Target, an archaeal HEPN domain-containing protein: MGPAESQQPDDWHRRGEADLSAAEILLENEGDPQVAAALVQQGVEKHLKGWLLARGWRLIRTHDLQRLLDDASTYEHGLVGYYPLCERLTGFYYLERYPFSVDTPTEDVVLKVLADAREFVEDLLSRSHE

Starting antibody Fv, numbered sequentially along each chain: VH: DVQLQESGPGLVKPSQSLSLTCTVTGYSITSGPGWNWIRQFPGNELEWMGYISSNGDTAYNPSLKSRISITRDTSKNQFFLQLNPVTTEDTATYYCARFDEDSAYLAYWGQGTLVTVSA VL: DIKMTQSPSLMSASPGEKVTMTCSASSSVKMFYWYQQKPRSSPKPWIYLTSNLASGVPARFSGSGSGTSYSLTISSMEAEDAATYYCQQFKSGRMTFGAGTKLEIK

All structures and binding outcomes here were computed, and none was measured experimentally. Antibody residues are marked HC (heavy chain) or LC (light chain); unmarked residues belong to the target.

## Round 1

The HC Tyr51Arg + HC Ala59Gly variant was predicted to bind worse than the starting design, our initial reference. In CDR-H2, HC Tyr51 had packed on Pro84 and hydrogen-bonded to the Val80 backbone, whereas arginine only grazed Tyr83. HC position 59 stayed marginal. Backbone hydrogen bonds appeared at Gly81, but the one between HC Asp102 and Gly78 disappeared. Losing the tyrosine was the likelier cause.

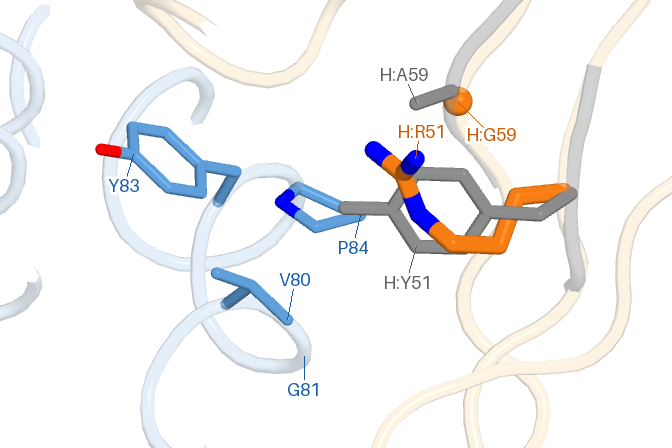
HC Tyr51Arg + HC Ala59Gly near Val80, Gly81, Tyr83 and Pro84, with old side chains gray, new ones orange and target residues blue. Each close-up shows one of several predicted models, with close polar atoms joined by dashes; the discussion ignores those that don't recur across predictions.

## Round 2

The HC Asp57Met + LC Ser92Phe variant was a far weaker predicted binder than the reference. HC Asp57 in CDR-H2 had packed on Pro84 and formed a salt bridge with Arg88, while LC Ser92 in CDR-L3 had hydrogen-bonded to Asp70. Neither new side chain could supply those polar interactions, but the complex was too uncertain to show what happened.

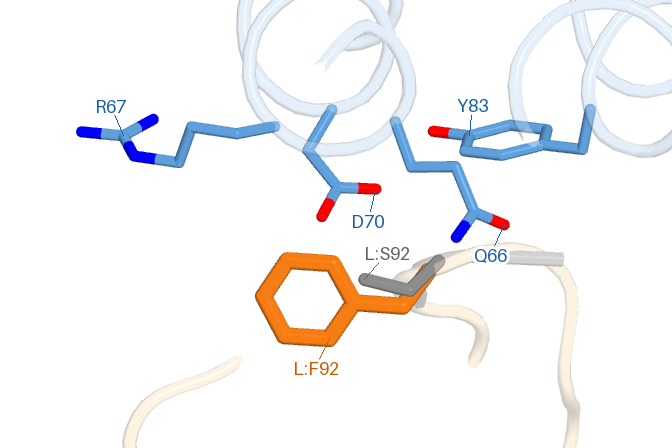
LC Ser92Phe laid onto the earlier pose, beside Gln66, Arg67, Asp70 and Tyr83.

## Round 3

The HC Asn55Leu variant, modelled with the target, was seemingly a stronger binder and became the reference. The CDR-H2 asparagine had only brushed Lys112, Asp116 and Glu119. Leucine packed against Tyr82, Asp116 and Glu119, and its backbone hydrogen-bonded to Lys112. Closer contact with this helical surface apparently outweighed the loss of LC Lys30 packing on Thr74.

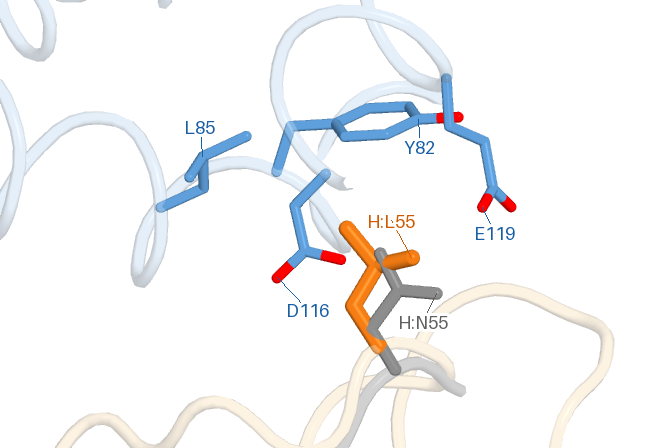
HC Asn55Leu with Tyr82, Leu85, Asp116 and Glu119.

## Round 4

Once LC Phe90Ile was in the sequence, predicted affinity fell sharply. The CDR-L3 ring had rested on Val80 and Tyr83; isoleucine scarcely reached Val80, and the HC Asp102 bond to Gly78 was lost. Hydrophobicity alone was evidently insufficient, and the patch seemed to need phenylalanine's broad, nonpolar face.

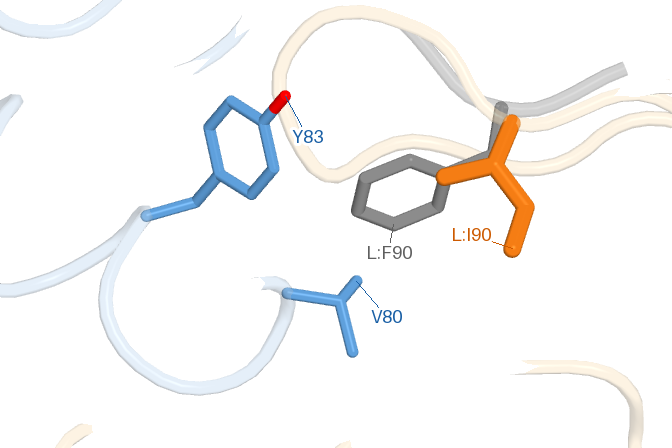
LC Phe90Ile beside Val80 and Tyr83.

## Round 5

The LC Met31Tyr + LC Phe90His variant was predicted to bind much worse. LC Met31 in CDR-L1 had packed on His77, and LC Phe90 on Val80 and Tyr83. No reliable arrangement emerged for the variant. A smaller, more polar histidine may have covered that patch poorly, though the tyrosine could also have contributed.

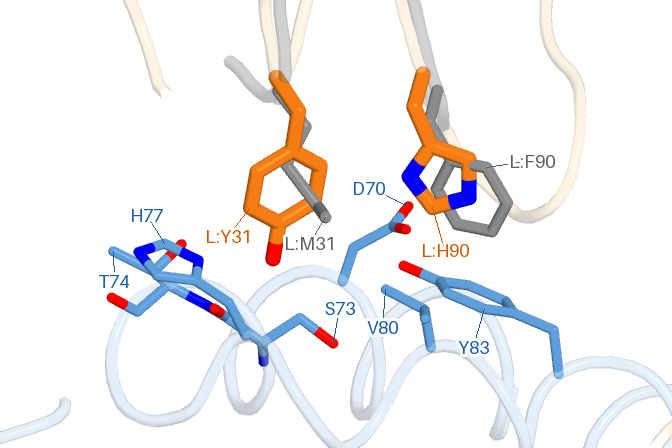
LC Met31Tyr + LC Phe90His with Asp70, Ser73, Thr74, His77, Val80 and Tyr83.

## Round 6

The HC Asp57Met + HC Thr58Tyr + HC Phe99Tyr variant was computed to be far weaker than the reference. Methionine exchanged the Arg88 salt bridge for packing along Pro84, Leu85 and Arg88. HC position 58 remained peripheral, and HC Tyr99 in CDR-H3 sat on Val80 as phenylalanine had. These modest changes did not explain so large a drop.

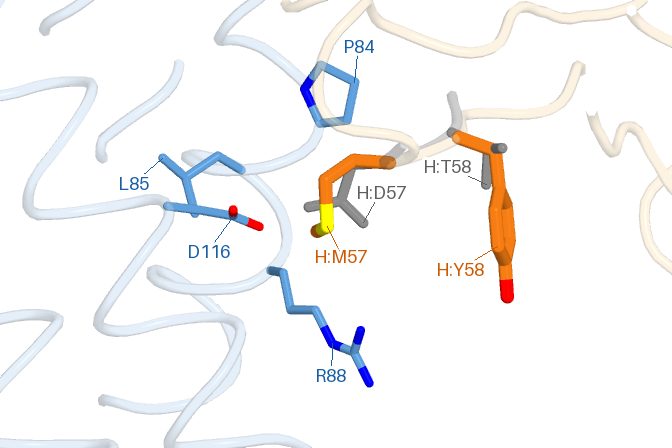
HC Asp57Met + HC Thr58Tyr near Pro84, Leu85, Arg88 and Asp116.

## Round 7

The HC Glu101Leu variant appeared a much weaker binder in the modelled complex. Both side chains only skirted Gly78, so the contacts offered no explanation. The glutamate might have supported the shape of CDR-H3 or the charge balance around it.

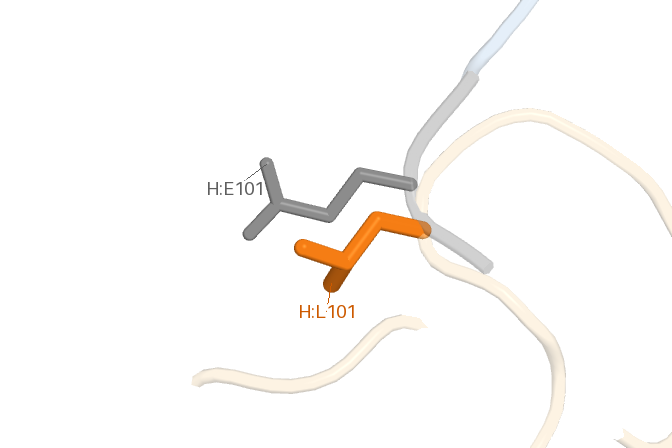
HC Glu101Leu, with no target residue close enough to draw.

## Round 8

With HC Tyr51Ile + HC Asp57Ile + HC Ala104Ile in place, expected affinity was far lower. The original residues had provided the hydrogen bond to Val80, the Arg88 salt bridge and, from CDR-H3, a small side chain against Val80. Isoleucine could make neither polar interaction and might have crowded the alanine's site. Without a dependable pose, the effects could not be separated.

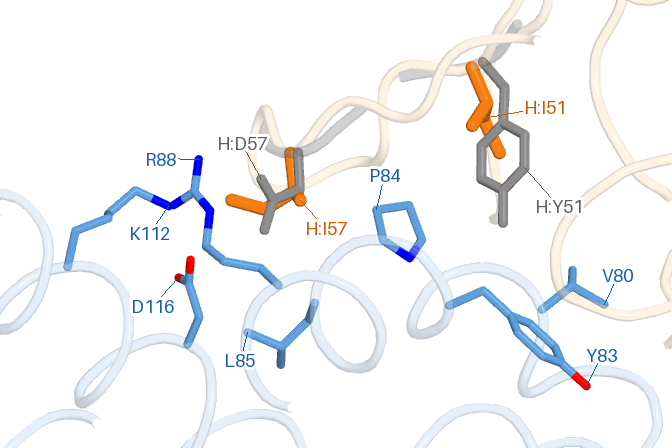
HC Asp57Ile + HC Tyr51Ile laid onto the earlier pose, near Val80, Pro84, Leu85, Arg88 and Asp116.

## Round 9

The HC Asp102Leu + LC Ser92Lys variant was predicted to bind worse. Leucine kept the backbone bond to Gly78 and added packing on His77. Lysine gave up serine's side-chain bond to Asp70, but kept the backbone bonds to Gln66 and Asp70 and formed a salt bridge with Asp64. Meanwhile, HC Ala104 left Val80 and LC Leu49 left His77. Those central losses may have outweighed the gains.

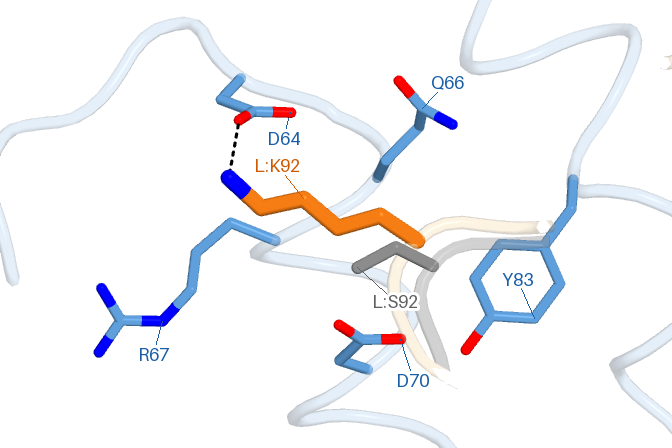
LC Ser92Lys among Asp64, Gln66, Arg67, Asp70 and Tyr83.

## Round 10

The HC Leu55Tyr + LC Ser92Met variant was a far weaker predicted binder than the reference. Leucine had fitted against Tyr82, Asp116 and Glu119, and serine had hydrogen-bonded to Asp70. The ring may have fitted poorly, and methionine offered no polar tip, but the variant could not be placed with confidence.

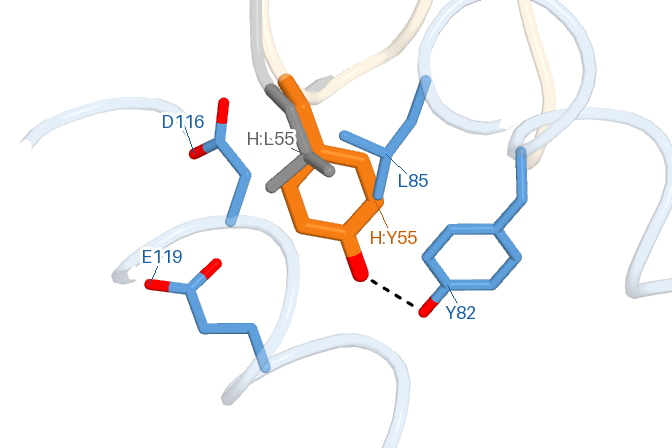
HC Leu55Tyr near Tyr82, Leu85, Asp116 and Glu119.

## Round 11

The HC Ser53Thr + HC Asp57Tyr variant, as modelled, was a stronger binder and became the reference. Threonine packed on Gly81 and Pro84, where serine had only grazed Gly81. Tyrosine surrendered the Arg88 salt bridge but lay across Pro84, Leu85, Val113 and Asp116, hydrogen-bonding to the last. HC Ala59 also settled on Pro84, although HC Leu55 left Tyr82. Tyrosine plausibly suited this mixed surface by covering its nonpolar part and replacing repulsion from Asp116 with a hydrogen bond, though threonine may have shared the credit.

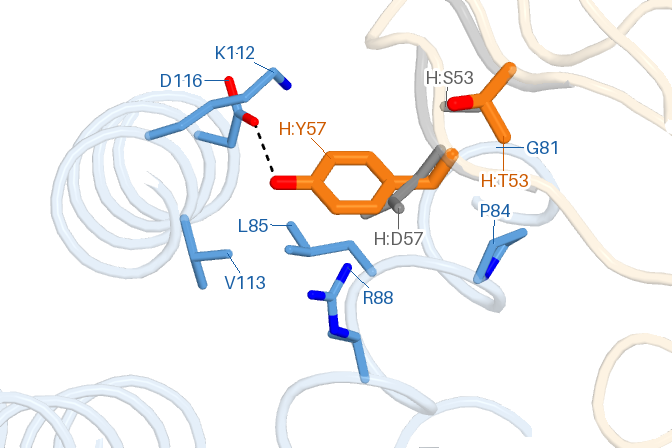
HC Asp57Tyr + HC Ser53Thr with Gly81, Pro84, Leu85, Arg88, Val113 and Asp116.

## Round 12

Once HC Leu55Lys + LC Lys30Asn + LC Ser92Arg were introduced, predicted affinity rose, and this became the reference. HC Lys55 kept leucine's contacts with Lys112 and Asp116 and added a salt bridge to Glu119. In CDR-L1, asparagine traded a hydrogen bond to Thr74 for one to the Asp70 backbone. LC Arg92 lost serine's side-chain bond but retained its backbone bonds, paired with Asp64 and hydrogen-bonded to Gln66. Matching these acidic flanks probably helped, yet lysine had also reached Asp64 in round 9 with no overall gain, so that salt bridge was no guarantee.

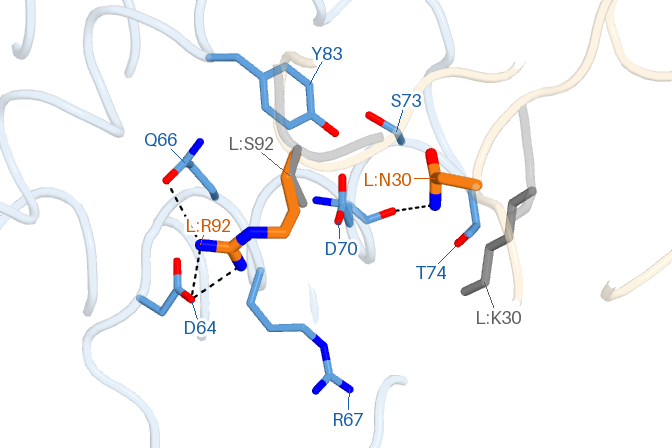
LC Ser92Arg + LC Lys30Asn near Asp64, Gln66, Asp70 and Thr74.

## Round 13

The HC Phe99Lys + LC Arg92Met variant was predicted to bind much worse. Lysine hardly met Val80, where the ring had packed. Methionine kept the backbone bonds but lost the Asp64 salt bridge and the side-chain bond to Gln66. The bonds from HC Tyr51 to Val80 and HC Asp102 to Gly78 also vanished, suggesting that a charge beside the hydrophobic centre unsettled its neighbours, although either replacement could have been costly.

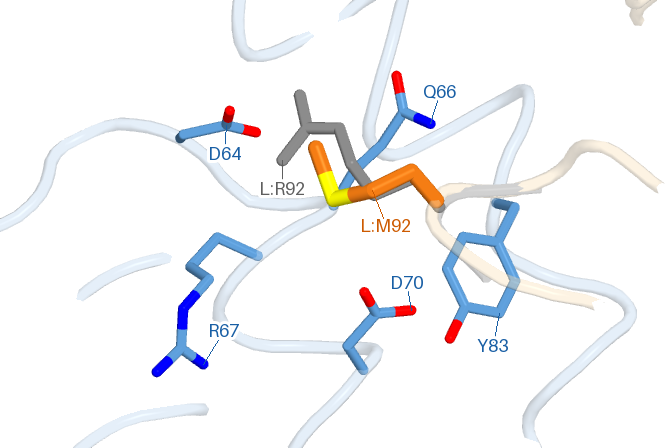
LC Arg92Met beside Asp64, Gln66, Arg67, Asp70 and Tyr83.

## Round 14

The HC Tyr57Asp + HC Phe99Leu variant was computed to be weaker than the reference. Aspartate recovered the Arg88 salt bridge, but lost Leu85 and Val113 and again faced the like charge of Asp116. HC Lys55 came away from Lys112 and Asp116, and leucine made little contact with Val80. Both lost rings probably mattered.

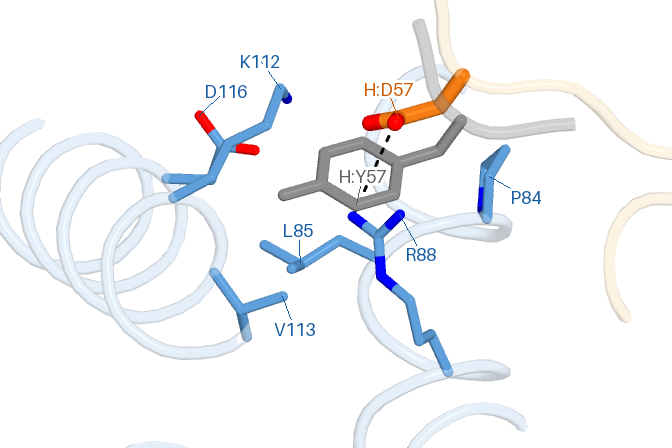
HC Tyr57Asp with Pro84, Leu85, Arg88, Lys112, Val113 and Asp116.

## Round 15

The LC Gly93Asp variant was seemingly a far weaker binder when modelled. The CDR-L3 glycine had lain lightly against Tyr83. Aspartate turned up elsewhere, bonding to Arg127 and the Gly78 backbone while close to the like-charged Glu76, and packing on Gly81, Pro84 and Ser73 was lost. The altered pose suggested that the original fit could not accommodate this side chain.

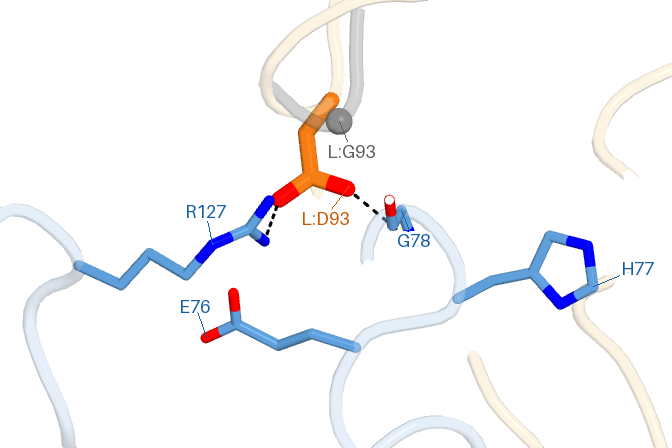
LC Gly93Asp, with the old binder laid onto the new pose, near Glu76, His77, Gly78 and Arg127.

## What the predictions favored

The best design came from round 12 and carried HC Ser53Thr + HC Asn55Lys + HC Asp57Tyr + LC Lys30Asn + LC Ser92Arg. It was predicted to bind far better than the start, with a confidently modelled interface.

Final sequence: VH: DVQLQESGPGLVKPSQSLSLTCTVTGYSITSGPGWNWIRQFPGNELEWMGYITSKGYTAYNPSLKSRISITRDTSKNQFFLQLNPVTTEDTATYYCARFDEDSAYLAYWGQGTLVTVSA VL: DIKMTQSPSLMSASPGEKVTMTCSASSSVNMFYWYQQKPRSSPKPWIYLTSNLASGVPARFSGSGSGTSYSLTISSMEAEDAATYYCQQFKRGRMTFGAGTKLEIK

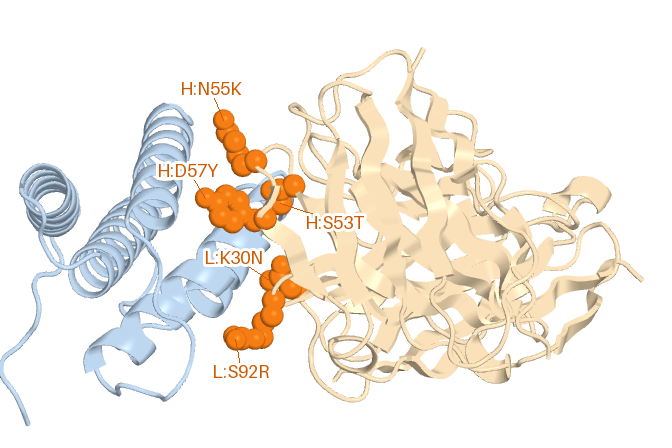
The final complex, with the target pale blue, the binder pale orange and side chains differing from the start as orange spheres.

The predictions favored close, largely aromatic packing around Val80, Tyr83 and Pro84. LC Phe90 had the clearest support, joined by HC Tyr51 and HC Phe99, with compact HC Pro33, HC Thr53, HC Ala59 and HC Ala104 alongside. LC Met31 and LC Leu49 covered His77, and the HC Asp102 backbone held Gly78. Toward Leu85, Val113 and Asp116, the preferred design offered a ring with a hydrogen-bond donor, HC Tyr57.

At the edges, the predictions favored long basic side chains facing acids: HC Lys55 at Glu119, LC Arg92 at Asp64 and the unchanged LC Arg94 at Glu87, with neutral, polar LC Asn30 at Asp70. Several of these preferences rested on combined replacements and remained tentative.

The changes to avoid, by these predictions, were shrinking or charging the central aromatics, placing hydrophobic side chains at LC position 92, and replacing HC Glu101 with leucine or LC Gly93 with aspartate, even though both residues had looked peripheral.